# Shaping a nanobody against a staphylococcal XRE regulator

The target is an XRE family transcriptional regulator from Staphylococcus, or possibly one domain of it. The binder is a nanobody.

Target sequence: MTPIKEIIEAIEKLFEKETGYKIAKNSGLPYQTVQDLRNGKASLSDARFRTIIKLYEYQRSLENKEDK

Starting nanobody: QLQLVESGGGLVQPGGSLRLSCEASGFGYALPNMGWYRQAPGKQRELVAFIRRLDRVNYADSVKGRFTISRDNAKNTVYLQMNSLRPEDTAIYYCAKRVDVDYGGEKYVEYYWGKGTPVTVSS

Computed backbone of the complex, before any changes:
């Protein structure tokens, strides 16, 4: 099991399918923080853990909606 | 400030190979949404190859099977391996970075371009 890898892959999927505006609105993160990560100006490996958690939780919420 | 510098162009005979490099500066260590475009004299600039997150790639039909785009995030560099070159591949090749801009819910993209590297395929 690679929990860190699973989290990063989930965030990568989120960045591919959702705009920075939507991610920021629904995750509670600042827009520019999200967009710097989405566009590659900032690295996920350098992000605050709380930022990673909020991104991951938003992606998981989208996956749970599909299970209904 | 984002800067893109292409290299590796030149004169090559039909059937030959070239490898183009595009070094990015002013961005971090992940290069999502990068691509290669080309423009021949008198023609519109056209997509050649594009690479996104999760190593998703897209190629123009005219180069499929002959060209390969790749990325080395540690070097902040994107490559285009061009094999089996044809005279029709003669063009200026441009590196591009796509930046998504969607503040306020309105979507559009900005492209940042290199100055280009010329490729001539001729006997």
């Amino acid at each position: 099991m690679t929990p860190i890898k699973e989290i990063i892959e989930a965030i990568e999927k989120l960045f591919e399918k959702e705009t920075g505006y939507k991610i920021a609105k629904n995750s509670g993160l600042p827009y520019q923080t999200v967009q710097d990560l989405r566009n590659g100006k900032a690295s996920l490996s350098d992000a605050r853990f709380r930022t990673i958690i909020k991104l991951y939780e938003y992606q998981r919420s989208l996956e749970n909606k599909e299970d209904k | 400030q984002l800067q893109l510098v292409e290299s590796g162009g030149g004169l090559v005979q039909p059937g030959g190979s070239l490898r183009l490099s595009c070094e990015a500066s002013g961005f971090g260590y992940a290069l999502p949404n990068m691509g290669w475009y080309r423009q021949a004299p008198g023609k519109q600039r056209e997509l050649v190859a594009f690479i996104r997150r999760l190593d998703r790639v897209n190629y123009a039909d005219s180069v499929k099977g002959r060209f390969t785009i790749s990325r080395d995030n540690a070097k902040n560099t994107v490559y285009l391996q061009m094999n089996s070159l044809r005279p029709e591949d003669t063009a200026i090749y441009y590196c591009a970075k796509r930046v998504d801009v969607d503040y306020g819910g309105e979507k559009y993209v900005e492209y940042y371009w290199g100055k280009g590297t010329p490729v001539t395929v001729s006997s």

The site centres on two largely helical stretches of the target, one including E12, F15 and E16, the other running from Q35 to S45. Initially, the nanobody's CDR1 loop lies against target N39 to K41, its CDR2 arginines pair with target E12 and E16, and its CDR3 aspartates pair with target R38.

All structures and outcomes here are model predictions, untested by experiment. Numbering is sequential along each chain and follows no antibody scheme. Each round makes replacements in the incumbent, the best design so far.

## Round 1

If F27→L, R53→H and D102→Q are introduced, binding is predicted to weaken greatly. The variant cannot be placed reliably, so only the old contacts offer clues. Binder F27 rests on target N39 to K41, while binder R53 and D102 form salt bridges with target E12 and R38, respectively. Losing those charge pairs may be costly, though no single replacement can be blamed.

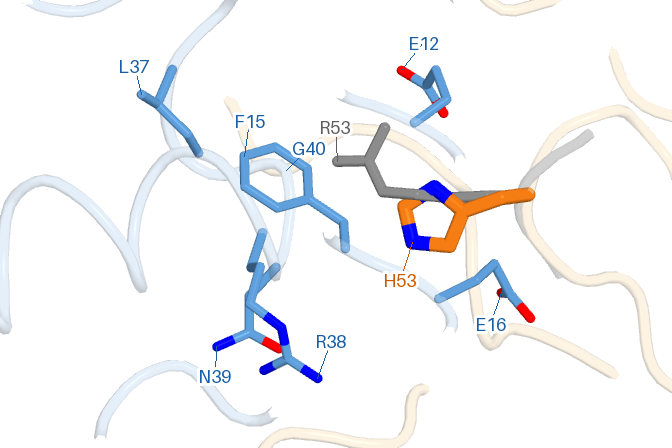
R53→H overlaid on the earlier pose, with the old side chain gray, the new one orange and target residues, including E12, F15 and E16, blue. Each close-up shows one of several predicted models, with close polar atoms joined by dashes; the text follows the consensus of the predictions, so the two can differ.

## Round 2

As for A30→G in CDR1, the nanobody ends up with better predicted binding, and the replacement is kept. Alanine only grazes target G40, and glycine makes no lasting contact, but binder Y29 gains a backbone hydrogen bond to target S43. Removing the methyl group may let the loop settle more comfortably.

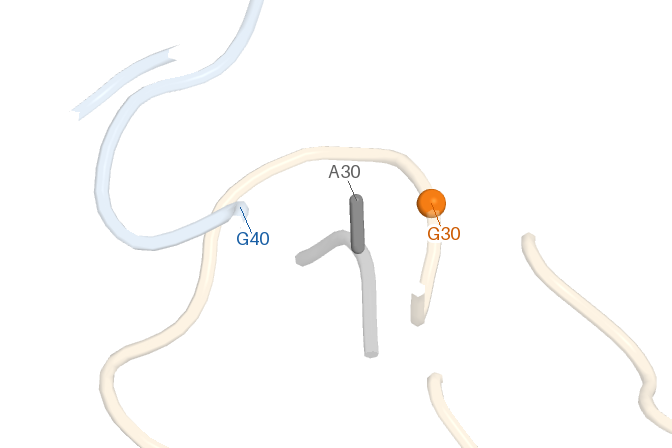
A30→G beside target G40.

## Round 3

If P32→A, L54→G and G105→D are tested, they should come out far behind the incumbent. No dependable pose emerges. In the incumbent, P32 lies against target N39 and G40, L54 against target E12 and K13, and G105 just brushes target Y21. Either lost packing or the added charge could be responsible.

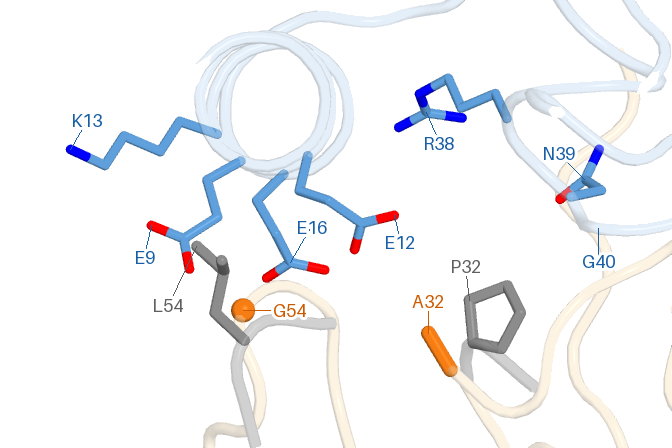
L54→G and P32→A overlaid on the earlier pose, near target E12, K13, N39 and G40.

## Round 4

Combining F27→I with Y103→F weakens predicted binding. Binder F27 skims target G40 and K41, and isoleucine skims only G40. In CDR3, F103 keeps the tyrosine's packing and backbone hydrogen bond with target Y31. Binder Y29 loses its bond to target S43, which suggests a disturbed CDR1, although neither replacement is tested alone.

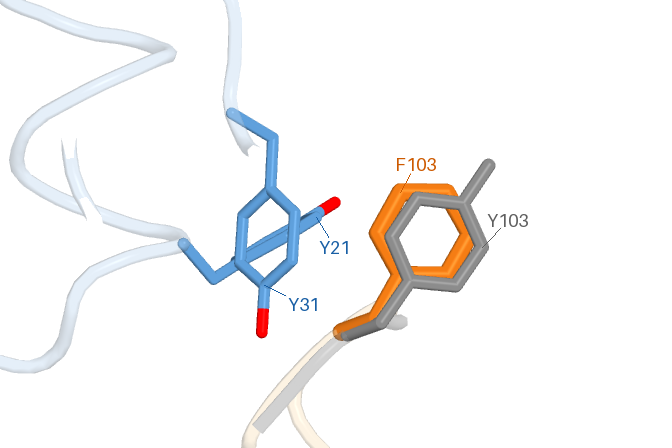
Y103→F with target Y21 and Y31.

## Round 5

As a result of L54→G, N58→T and D100→L, predicted affinity drops sharply, and the binding pose is uncertain. Binder N58 has no stable contact to lose. However, glycine removes the side chain lying against target E12 and K13, and leucine cannot reproduce the aspartate's salt bridge with target R38. Either might contribute.

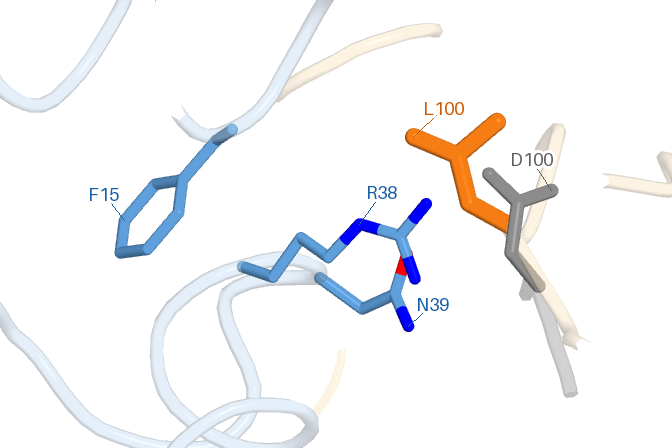
D100→L near target F15, R38 and N39.

## Round 6

Introduced together, L54→M and D100→Y are a predicted improvement for binding, and both are carried forward. Binder position 54 shifts from target E12 and K13 to K5, I8 and E9. Binder Y100 gives up the salt bridge but packs against target E16 and R38, retaining backbone hydrogen bonds to target Q35 and N39.

A negative charge at binder position 100 is thus dispensable here. Charged side chains also have carbon-rich stems, and an aromatic ring covering them may make up for the lost pairing.

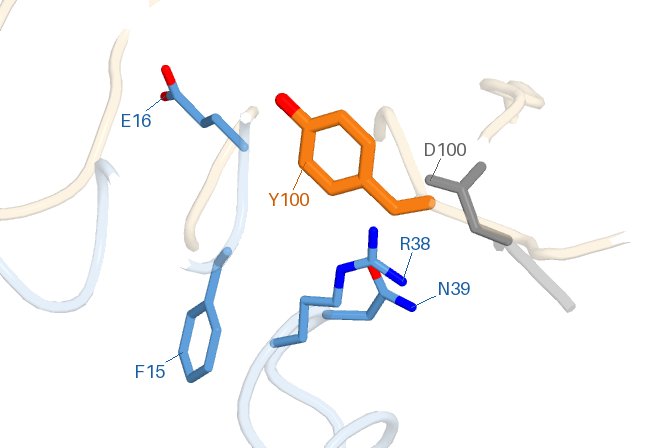
D100→Y among target F15, E16, R38 and N39.

## Round 7

If P32→I and K107→P are introduced, binding is expected to weaken. Binder I32 touches target N39 as well as G40. In CDR3, K107 lies along target E16 and K17 and hydrogen-bonds to the E16 backbone; proline, which cannot donate a hydrogen bond, rests on target K17 to T19 instead. Binder V99 and D102 also lose packing, so losses in CDR3 may outweigh gains in CDR1.

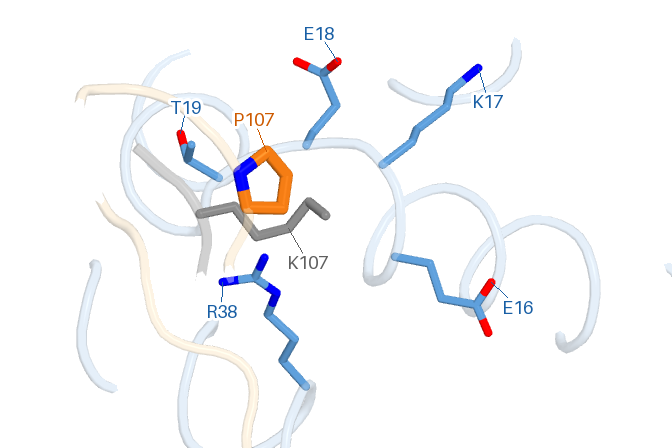
K107→P beside target E16 to T19.

## Round 8

As for R56→Y in CDR2, the nanobody ends up binding far worse in the model. Arginine lies against target E9, whereas tyrosine hydrogen-bonds to it. Removing a positive charge beside a glutamate may hurt in this setting, but the contacts do not explain so large a drop.

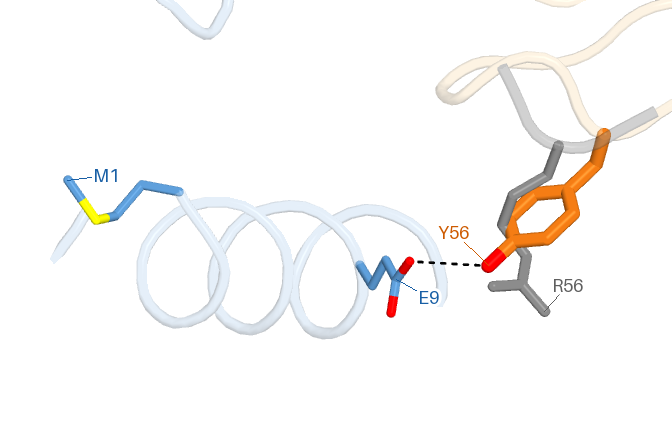
R56→Y with target M1 and E9.

## Round 9

If R56→Y, Y103→R and K107→P are tested together, they should come out about level with the incumbent, which stays. Binder Y56 now leaves target E9 to pack against K5 and I8 and bond to the K5 backbone. Binder position 103 has no persistent contact before or after, and P107 sits on target K17 and E18. Binder N33 gains a hydrogen bond to target E12. The accompanying replacements apparently offset the tyrosine's cost, perhaps by letting it sit differently.

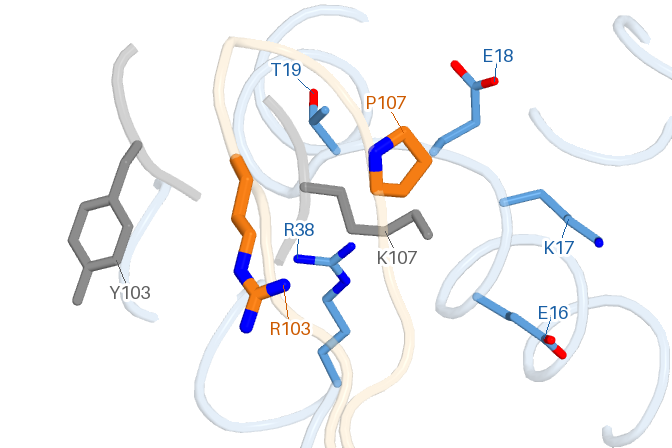
K107→P and Y103→R, with target E16 to T19 and R38.

## Round 10

Pairing Y103→R with K107→P weakens modelled binding. Binder R103 again finds no lasting partner, and proline forfeits the lysine's bond to target E16. The bond from binder N33 to target E12 appears but is evidently insufficient. Only R56→Y separates this variant from the previous one, so the tyrosine helps in this background.

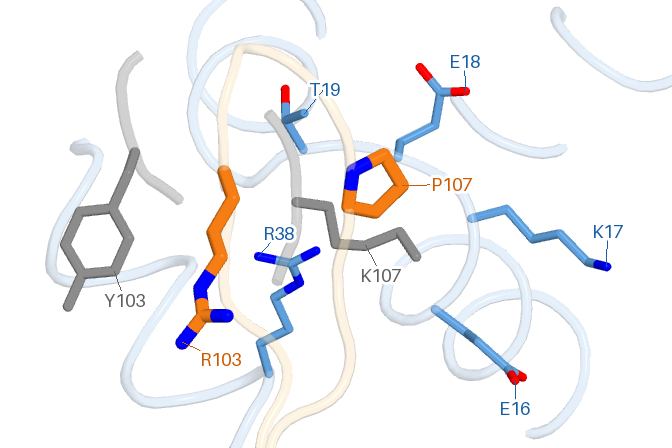
K107→P and Y103→R, with target E16, K17, E18 and T19.

## Round 11

As a result of K107→P alone, computed affinity decreases. Proline packs against target K17 and E18 but loses the lysine's contacts with E16, and binder D102 slips off target Y21. A new hydrogen bond from binder Y100 to target E16 does not seem to repay these losses.

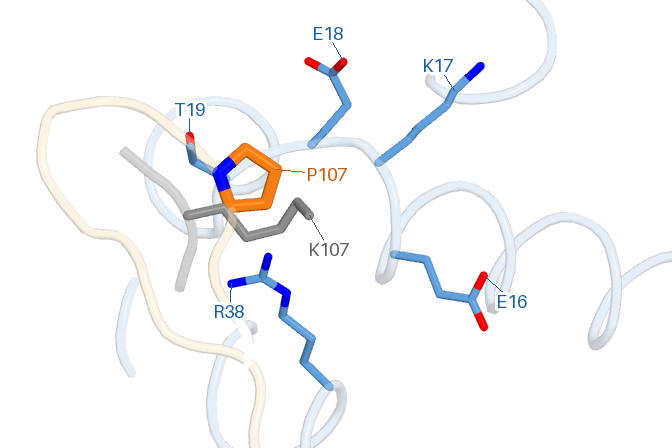
K107→P with target E16, K17 and E18.

## Round 12

Introduced together, P32→I, R56→Y and K107→P are an improvement for predicted binding, and all three enter the incumbent. Binder I32 adds target N39 to the existing G40 contact, Y56 trades target E9 for K5 and I8, and P107 rests on target K17 and E18. Binder G30 gains a backbone hydrogen bond with target N39, and binder N33 bonds to target E12, although binder R52 loses its salt bridge with target E16.

Rounds 7 and 8 split these same replacements between them, and both fall behind. Their value therefore depends on one another, possibly because together they support a shifted fit across the site.

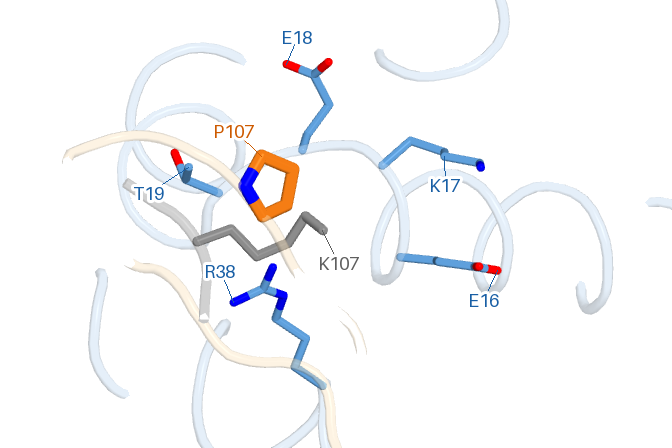
K107→P shown with target E16 to T19 and R38.

## Round 13

If N33→D is introduced into CDR1, binding is predicted to weaken severely. Asparagine hydrogen-bonds to target E12, while aspartate loses that bond and merely grazes target R38. The two are similar in shape, so the likely problem is exchanging a hydrogen-bond donor for a negative charge beside a glutamate. Binder R52 also loses its salt bridge with target E9.

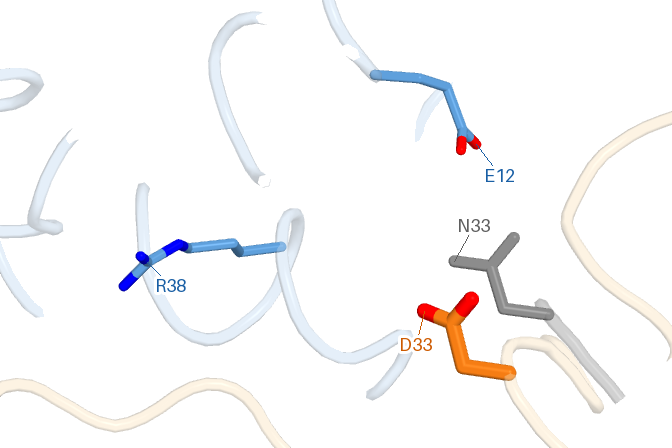
N33→D with target E12 and R38.

## Round 14

As for R98→I, Y100→H and D102→Q, the nanobody ends up with much poorer predicted binding and no trustworthy pose. In the incumbent's CDR3, R98 pairs with target E16, D102 pairs with target R38, and Y100 nestles among target E12, F15, E16, R38 and N39. Removing both charges while shrinking the ring probably undermines the centre of the interface, though the effects cannot be separated.

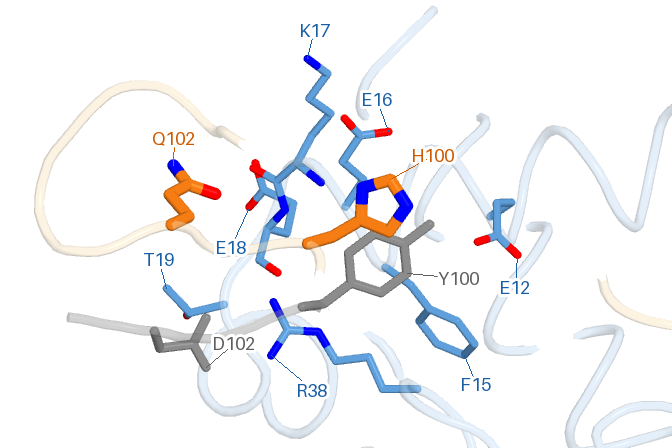
Y100→H and D102→Q overlaid on the earlier pose, near target E12, F15, E16, T19 and R38.

## Round 15

If G30→L is tested, it should finish far behind the incumbent. Glycine's backbone hydrogen-bonds with those of target N39 and G40. Leucine adds packing on target G40 and S43 but loses the N39 bond, and binder I32 also parts from that residue. The added bulk seems to push CDR1 out of position.

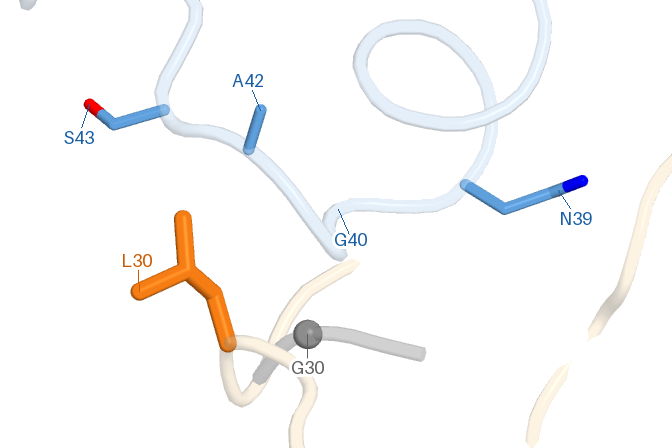
G30→L near target N39, G40 and S43.

## Round 16

G30→R greatly weakens predicted binding. Like leucine, arginine leans on target G40 and S43, while binder positions 30 and 32 lose their contacts with target N39. Similar results from a hydrophobic and a charged residue, along with glycine's advantage over alanine, point to size or backbone flexibility as the constraint.

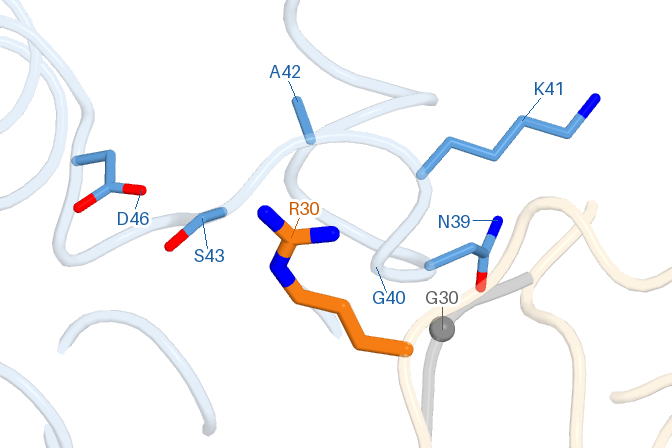
G30→R near target N39, G40, S43 and D46.

## Round 17

As a result of N58→D in CDR2, predicted affinity increases, and the variant becomes the incumbent. Neither residue touches the target consistently, and the only change in contacts is that binder R53 stops packing against target E12. A longer-range electrostatic effect is possible, but the contacts do not explain the gain.

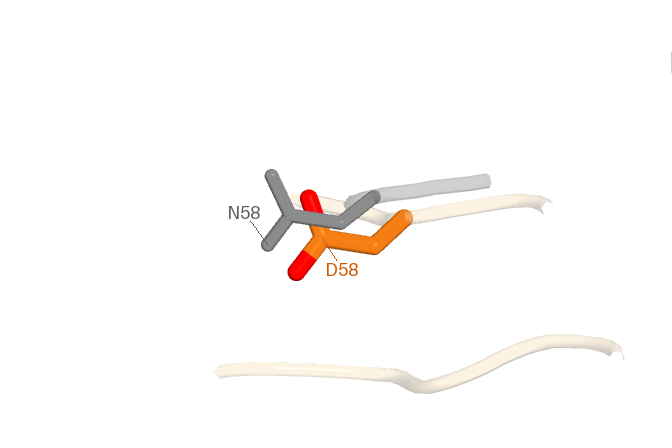
N58→D, with no target residue close enough to draw.

## Round 18

Introduced together, G28→Q, N33→R and Y100→W are a major setback for predicted binding, leaving no reliable pose. Binder G28 only brushes target N39 and K41, but binder N33 and Y100 both hydrogen-bond to target E12. Every replacement adds bulk, and tryptophan lacks tyrosine's hydroxyl, so crowding and lost bonds are both plausible causes.

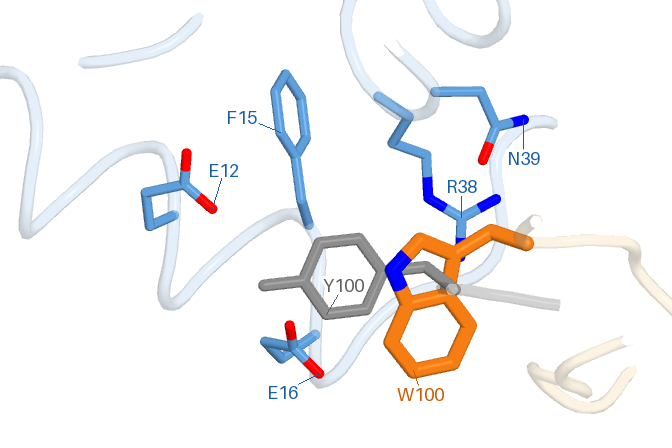
Y100→W among target E12, F15, E16, R38 and N39.

## What this target wants from a binder

The best design comes from round 17 and carries A30→G, P32→I, L54→M, R56→Y, N58→D, D100→Y and K107→P. It is predicted to bind far better than the starting nanobody, with a confidently modelled interface.

Final nanobody: QLQLVESGGGLVQPGGSLRLSCEASGFGYGLINMGWYRQAPGKQRELVAFIRRMDYVDYADSVKGRFTISRDNAKNTVYLQMNSLRPEDTAIYYCAKRVYVDYGGEPYVEYYWGKGTPVTVSS

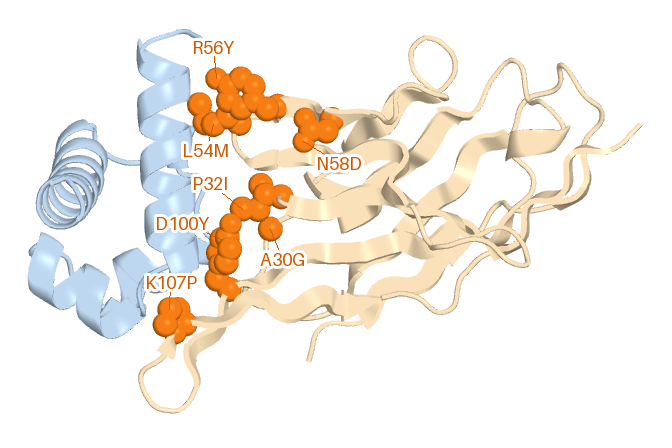
The whole final complex, with the target pale blue, the binder pale orange and side chains that differ from the start as orange spheres.

The predictions favor a central tyrosine at binder position 100, spanning target E12, F15, E16, R38 and N39, with complementary charges around it. Binder arginines 52, 53 and 98 pair with target E9, E12 and E16, respectively, and binder D102 pairs with target R38. Support for these roles comes from contacts and combined replacements, since none is tested alone.

In CDR1, they favor glycine at 30 for a close backbone approach to target N39, and asparagine at 33 to donate a hydrogen bond to target E12. In CDR2, methionine at 54 supplies flexible packing against target I8 and S45, and aspartate at 58 helps without steady contact. Binder I32, Y56 and P107 are favored as a set, covering target N39 and G40, K5, and K17 to T19, respectively.

The predictions argue against bulk at binder position 30, a negative charge at 33, introducing Y56 or P107 alone, and stripping away several central charged or hydrogen-bonding groups at once.